Scientist: What is the target, and where does the binder sit?

Colleague: It is an ECF-subfamily RNA polymerase sigma-70 factor from Nocardioidaceae. The site combines a largely hydrophobic helical surface with a loop near the C-terminus. All structures and binding effects here are predictions, not experimental findings.

Scientist: The target sequence is: MSTANLSDPDLRRLLVRAATGDVEAFLDFYDATCAVTWRLELCRHGHADRAKDAVTRRYVGAWLHAAAQARSGLSARAWLLSLSPDLMPPLAWDDVARVGA

The starting nanobody, numbered sequentially rather than by an antibody scheme, is: QVQLQESGGGLVQPGGSLRLSCAASGFTIRGHALSWVRQAPGEGREWVSSIIVPFDAEYYADSVKGRFTIARDNVKNTLYLLMDSLKSDDTAVYYCAKHKNMFIFKNEYDYWGQGTQVTVSS

Here is the predicted structure of the unmutated complex.
């Protein structure tokens, strides 16, 4: 969609803020970039459930490594697309199984 | 002031259905991961389901897969647990919990609701 049409400097500033833990900046970055990312993952996987997992892992990686965009030499959009969801750490939503063990 | 308030619990027959609600205030659920956790009498806490709200990434414990559905309403700032095919083993106090951040690699809840009782009895 085209509800947010941020410039590359704006996207880079959002990632700088996200790197400091600013969740709202990260959500603005997600909103501005998610349409292309979803389209990519739907094309890659052909399956909504697999695409959702891949989108999630890509943005988890973007959140964890937001500071790396500035060092990448890529635009914020190209940097986001360069992240591999298959190389991101596994998601852990079962805290009891992980922490309580 | 972050607050979570559960509601919708009650007494149901086996095979019945309930919808639990968790009204959130003091933060916007859209930017967070939220969970349902239950505690049966005399038992430890058992994770039930989680959602990463912005991505709609939903996760379920094996014991509830296919029977429970986690959902949210960003406008009402409310999390839901739709429970179908209830069994006596589902009897517990159900808590809504907010994770410390959007990503969890360990059990880091920072806020809990007061809980709502679900009782499944024949």
């Amino acid at each position: 969609m085209s509800t947010a049409n941020l410039s590359d400097p704006d996207l880079r500033r959002l990632l700088v803020r996200a790197a400091t833990g600013d969740v709202e900046a990260f959500l603005d970055f997600y909103d501005a970039t998610c349409a292309v990312t979803w389209r990519l993952e739907l094309c890659r996987h052909g399956h909504a459930d697999r695409a959702k997992d891949a989108v999630t892992r890509r943005y988890v990686g973007a959140w964890l490594h937001a500071a790396a965009q500035a060092r990448s030499g890529l635009s914020a959009r190209a940097w986001l697309l360069s992240l591999s969801p298959d190389l991101m750490p596994p998601l852990a939503w079962d805290d009891v199984a992980r922490v309580g063990a | 002031q972050v607050q979570l308030q559960e509601s919708g619990g009650g007494l149901v027959q086996p095979g019945g259905s309930l919808r639990l609600s968790c009204a959130a205030s003091g933060f916007t659920i859209r930017g967070h991961a939220l969970s349902w956790v239950r505690q049966a009498p005399g038992e430890g806490r058992e994770w039930v389901s989680s959602i990463i709200v912005p991505f709609d990434a939903e996760y379920y414990a094996d014991s509830v897969k296919g029977r429970f559905t986690i959902a949210r309403d960003n406008v009402k700032n409310t999390l839901y647990l739709l429970m179908d095919s209830l069994k006596s083993d589902d009897t517990a106090v159900y808590y809504c919990a907010k994770h410390k951040n959007m990503f969890i690699f360990k059990n880091e809840y920072d806020y809990w609701g007061q809980g709502t009782q679900v009782t499944v009895s024949s």

Does the binder swap Phe55→Leu give the target a stronger partner?

Colleague: No, a weaker one is predicted. Phe55, in CDR2, rests against the target's Tyr30, Thr56 and Tyr59. Leucine may fill that space less well, but the variant has no reliable pose to confirm it. The start remains our working design.

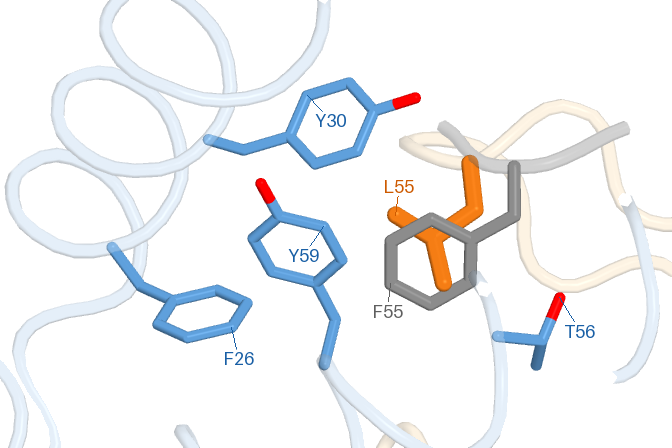
Phe55→Leu near target Tyr30, Thr56 and Tyr59, with the old side chain gray, the new one orange and target residues blue. The close-ups each come from a single predicted structure, whose polar contacts are dashed; the description keeps to bonds found in a majority of the models.

Scientist: If we make Ile104→Pro in CDR3, do we lose affinity?

Colleague: No, we are predicted to gain it. Proline keeps isoleucine's contact with target Trp93 and adds a backbone-to-backbone hydrogen bond with Ala92. Packing also extends to target Tyr30, Pro89 and Leu91. Proline's ring may hold CDR3 in a shape that suits the target's loop. We keep it.

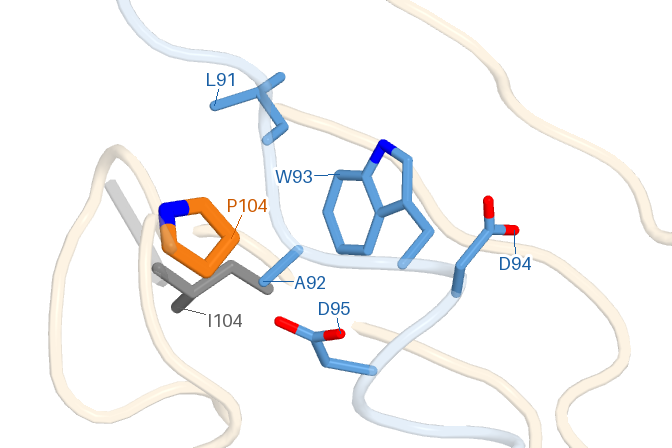
Ile104→Pro beside target Leu91, Ala92 and Trp93.

Scientist: With Arg30→Pro and Ser35→Phe in CDR1, is binding tightened or loosened?

Colleague: Loosened, by the look of the prediction. Phe35 reaches target Trp93 better than serine, but Pro30 gives up arginine's salt bridge to target Asp31 and its contact with Leu27. Some packing elsewhere goes too. Losing the charge pair plausibly matters, though neither swap is isolated.

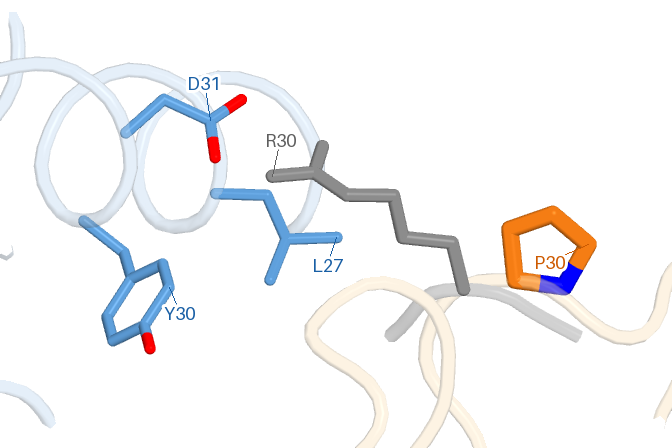
Arg30→Pro near target Leu27, Tyr30 and Asp31.

Scientist: Would Gly31→Asp, Asp56→Phe and Phe103→Tyr, one in each CDR, hurt how this binder sticks?

Colleague: Yes, they're predicted to hurt badly. In the working design, Gly31 grazes target Val23 and Leu27, Asp56 makes a backbone hydrogen bond to target Lys52, and Phe103 nestles among target Phe26, Val60 and Trp63. New polar groups may suit those greasy surfaces poorly, but the variant cannot be placed with confidence.

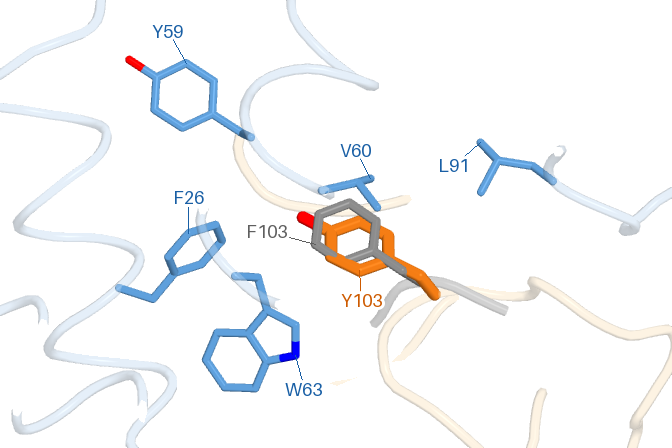
Phe103→Tyr among target Phe26, Val60 and Trp63.

Scientist: Is the interaction likely to be reinforced by Lys106→Glu in CDR3?

Colleague: No, it is expected to stay about as it is. Either side chain only brushes target Ala92, which may be why reversing the charge matters little. We retain lysine.

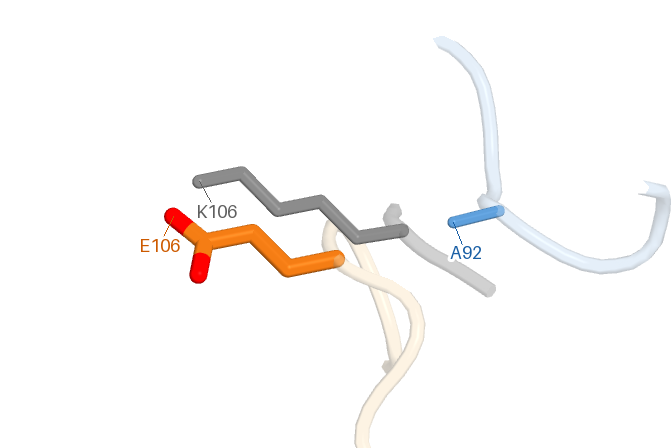
Lys106→Glu beside target Ala92.

Scientist: Could you check whether Phe105→Glu, next door, makes a stronger partner than the working design?

Colleague: It makes a weaker one, as modelled. The ring lies across target Val60, Leu64, Pro89 and Leu91, bridging helix and loop. Glutamate merely skims target Leu64 and Ala92, and binder Pro54 loses target Tyr30. A carboxylate probably cannot replace that hydrophobic cover.

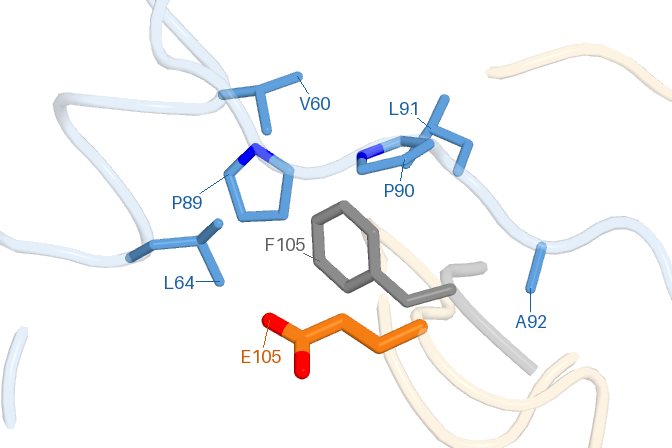
Phe105→Glu near target Val60, Leu64, Pro89 and Leu91.

Scientist: If we combine Phe55→Leu and Tyr59→Val in CDR2 with Tyr109→Val in CDR3, do we lose affinity?

Colleague: Yes, predicted affinity falls. Leu55 keeps target Tyr30 but trades the target's Tyr59 for Thr56. Val59 holds target Trp93 but loses Leu91, while Val109 still meets target Val96. New contacts around target Val96 and Ala97 apparently fail to compensate for the smaller side chains.

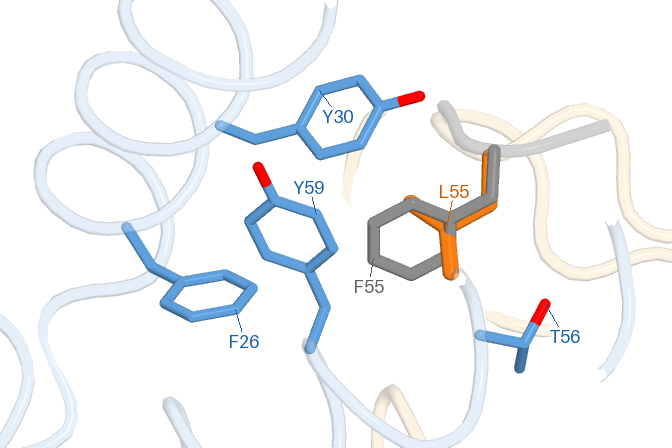
Phe55→Leu among target Phe26, Tyr30, Thr56 and Tyr59.

Scientist: Do Phe55→Tyr and Phe103→Leu together tighten or loosen binding?

Colleague: They loosen it greatly in the prediction. Phe55 normally meets target Tyr30 and Tyr59, and Phe103 meets target Phe26, Val60 and Trp63. These aromatic patches may prefer plain phenyl rings, but no trustworthy pose emerges to show what changes.

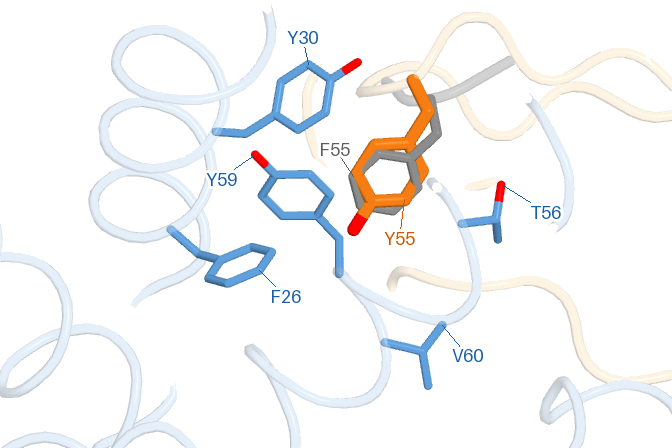
Phe55→Tyr near target Tyr30, Thr56 and Tyr59.

Scientist: Would Val53→Pro in CDR2 and Met102→Leu in CDR3 hurt?

Colleague: No, they're predicted to help, actually. Leu102 keeps methionine's contacts with target Phe26 and Trp63 and adds Val23. Position 53 has no lasting target contact either way. Branched leucine may fit better, or proline may steady CDR2; this round cannot separate them. Both carry forward.

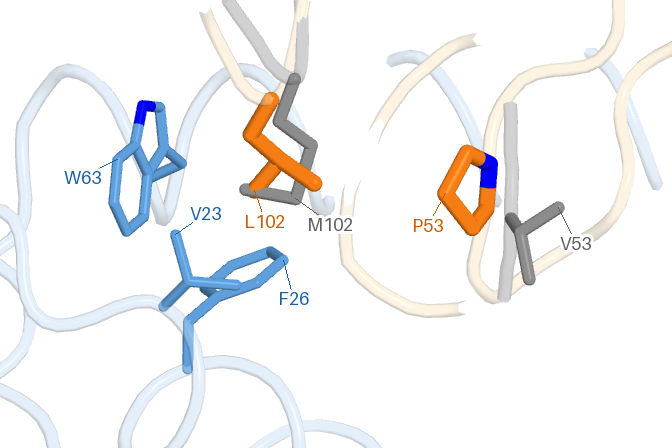
Met102→Leu and Val53→Pro, with target Val23, Phe26 and Trp63.

Scientist: Are Pro54→Val and Phe55→Tyr in CDR2 likely to reinforce the interaction?

Colleague: No, they are expected to undermine it. Val54 keeps target Tyr30 but loses Leu27. Tyr55 leaves target Tyr30 and Tyr59 for Trp38 and Lys52, and hydrogen-bonds to Thr56. That bond seems a poor trade for the old packing, and binder Asn107 also loses its bond to the backbone of target Asp95.

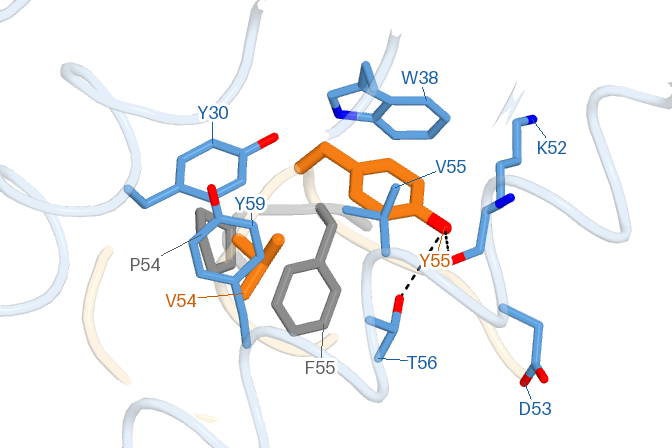
Phe55→Tyr and Pro54→Val near target Tyr30, Trp38, Lys52 and Thr56.

Scientist: Do Ser50→Asp and Pro54→Leu, also in CDR2, give the target a stronger partner?

Colleague: No, a weaker one, as computed. Ser50 sits against target Trp93, which aspartate hardly reaches; a charge may be unwelcome beside that ring. Leu54 preserves contact with target Leu27 and Tyr30, but other binder residues lose their hold on target Leu27, Thr56 and Asp95. Either swap could be responsible.

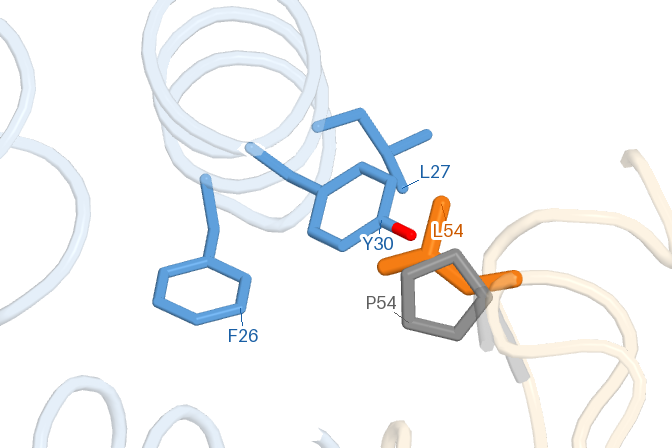
Pro54→Leu beside target Phe26, Leu27 and Tyr30.

Scientist: If we make Ile29→Leu, Pro54→Ala and Lys106→Arg, do we lose affinity?

Colleague: No, the predicted gain is large. The binder shifts, and where lysine only grazes target Ala92, Arg106 lies against Pro90 and Ala92 and pairs its backbone with Pro90's. Ala54 keeps target Leu27 but releases Tyr30, while position 29 in CDR1 still makes no steady contact. The backbone bond to target Lys52 passes from binder Asp56 to Glu58, and framework Trp47 gains target Ala92. A closer fit along the loop may outweigh the packing lost, though no swap earns sole credit. All three enter the working design.

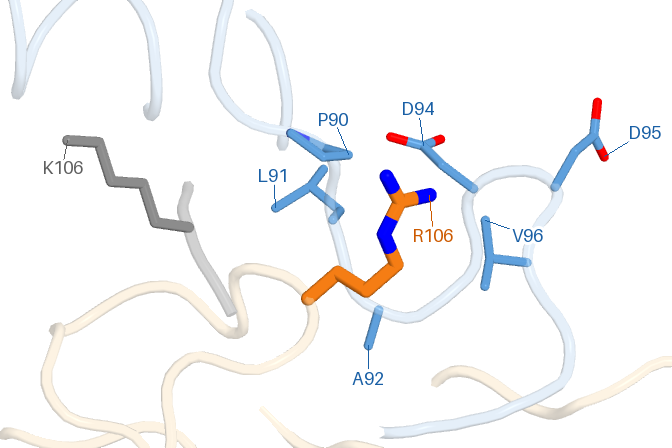
Lys106→Arg near target Pro90, Leu91 and Ala92, with the old binder laid onto the new pose.

Scientist: With Leu102→Gly and Phe103→Ala, is binding tightened or loosened?

Colleague: Sharply loosened, the prediction suggests, with no dependable pose. Leu102 covers target Phe26 and Leu27, and Phe103 now contacts target Phe26, Thr56, Tyr59, Val60 and Trp63. Trimming both probably hollows out the interface's hydrophobic core.

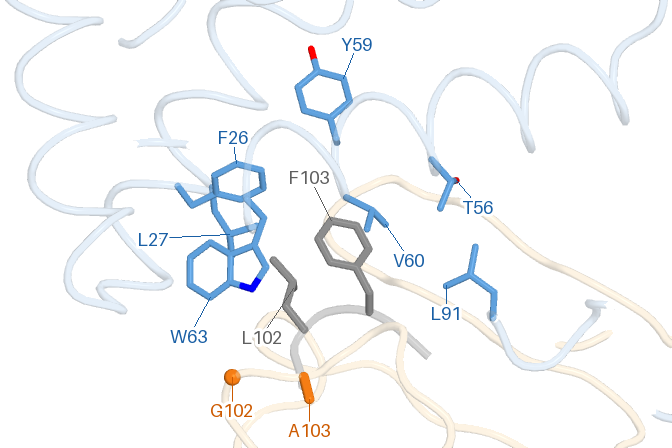
Leu102→Gly and Phe103→Ala near target Phe26, Leu27, Val60 and Trp63, with the variant laid onto the earlier design's pose.

Scientist: Would restoring starting residues through Pro53→Val, Ala54→Pro and Arg106→Lys hurt?

Colleague: Yes, it's predicted to hurt. The pose moves and Pro54 regains target Tyr30, but Lys106 loses the bond to target Pro90 and scarcely meets Ala92. Binder Glu58 also loses its bond to target Lys52, while position 53 stays out of steady contact. The contacts surrendered seem worth more than those recovered.

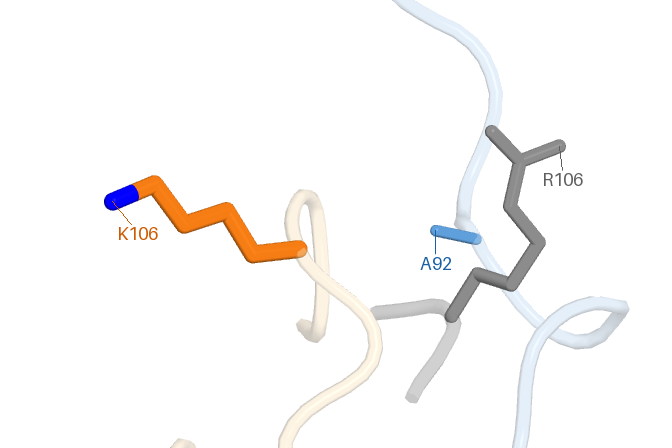
Arg106→Lys beside target Ala92, with the old binder laid onto the new pose.

Scientist: Is the interaction likely to be reinforced by Glu58→Thr in CDR2 with Arg106→Gly?

Colleague: No, likely undermined, according to the model. Their backbone bonds to target Lys52 and Pro90 survive, but glycine loses arginine's packing against target Pro90 and Ala92. That suggests the long side chain itself contributes, although Thr58 may share the blame.

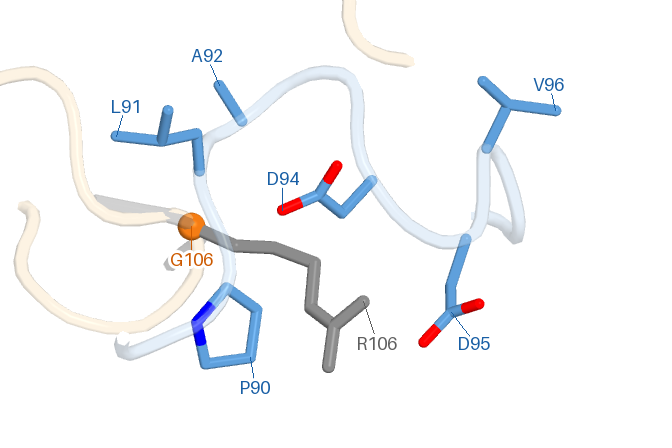
Arg106→Gly near target Pro90, Leu91 and Ala92.

Scientist: Do the binder swaps Tyr59→Asn, Phe105→Tyr and Arg106→Lys make a stronger partner?

Colleague: No, a far weaker one is predicted, in a shifted pose. Asn59 retains target Trp93 but loses Lys52 and Thr56, including tyrosine's hydrogen bond to Thr56. Lys106 leaves target Pro90 and Ala92 and just brushes Asp95. Tyr105 keeps target Val60, Pro89 and Leu91, so the contacts point toward the other two swaps without clearing this one.

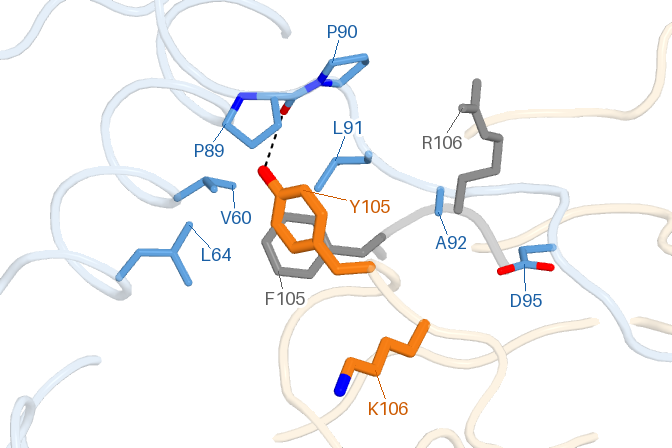
Phe105→Tyr and Arg106→Lys near target Val60, Pro89, Pro90, Leu91 and Asp95.

Scientist: Which design comes out best overall?

Colleague: The one carrying Ile29→Leu, Val53→Pro, Pro54→Ala, Met102→Leu, Ile104→Pro and Lys106→Arg. It is predicted to bind far better than the start, with a confidently modelled interface.

Its sequence is: QVQLQESGGGLVQPGGSLRLSCAASGFTLRGHALSWVRQAPGEGREWVSSIIPAFDAEYYADSVKGRFTIARDNVKNTLYLLMDSLKSDDTAVYYCAKHKNLFPFRNEYDYWGQGTQVTVSS

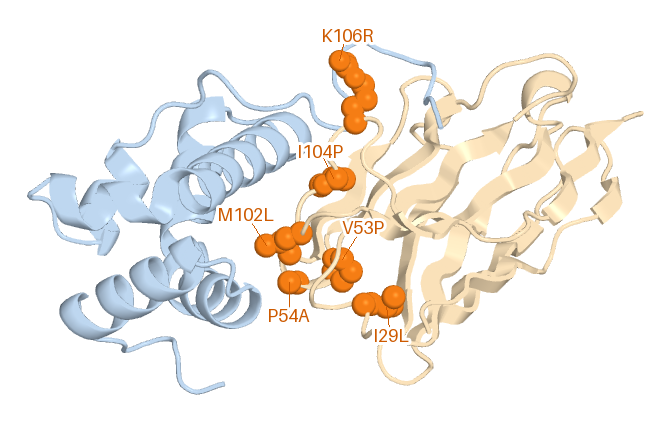
The whole final complex, with the target pale blue, the binder pale orange and side chains that differ from the start as orange spheres.

Scientist: So what does this target want from a binder?

Colleague: On the helices, the predictions favor hydrophobic side chains: leucine at binder position 102 and phenylalanine at 55 and 103, with Phe105 bridging to the loop. Along that loop, they favor Pro104 and Arg106, which combine packing with backbone bonds to target Ala92 and Pro90. Around this core, they favor Arg30 pairing with target Asp31, the binder's Tyr59 spanning target Thr56 and Trp93, and a CDR2 backbone bond to target Lys52.

They argue against shrinking Phe55 or putting a negative charge at 105. With less certainty, since those swaps come in groups, they also disfavor trimming binder positions 59, 102, 103 or 106, removing Arg30, or adding hydroxyls to the core phenylalanines.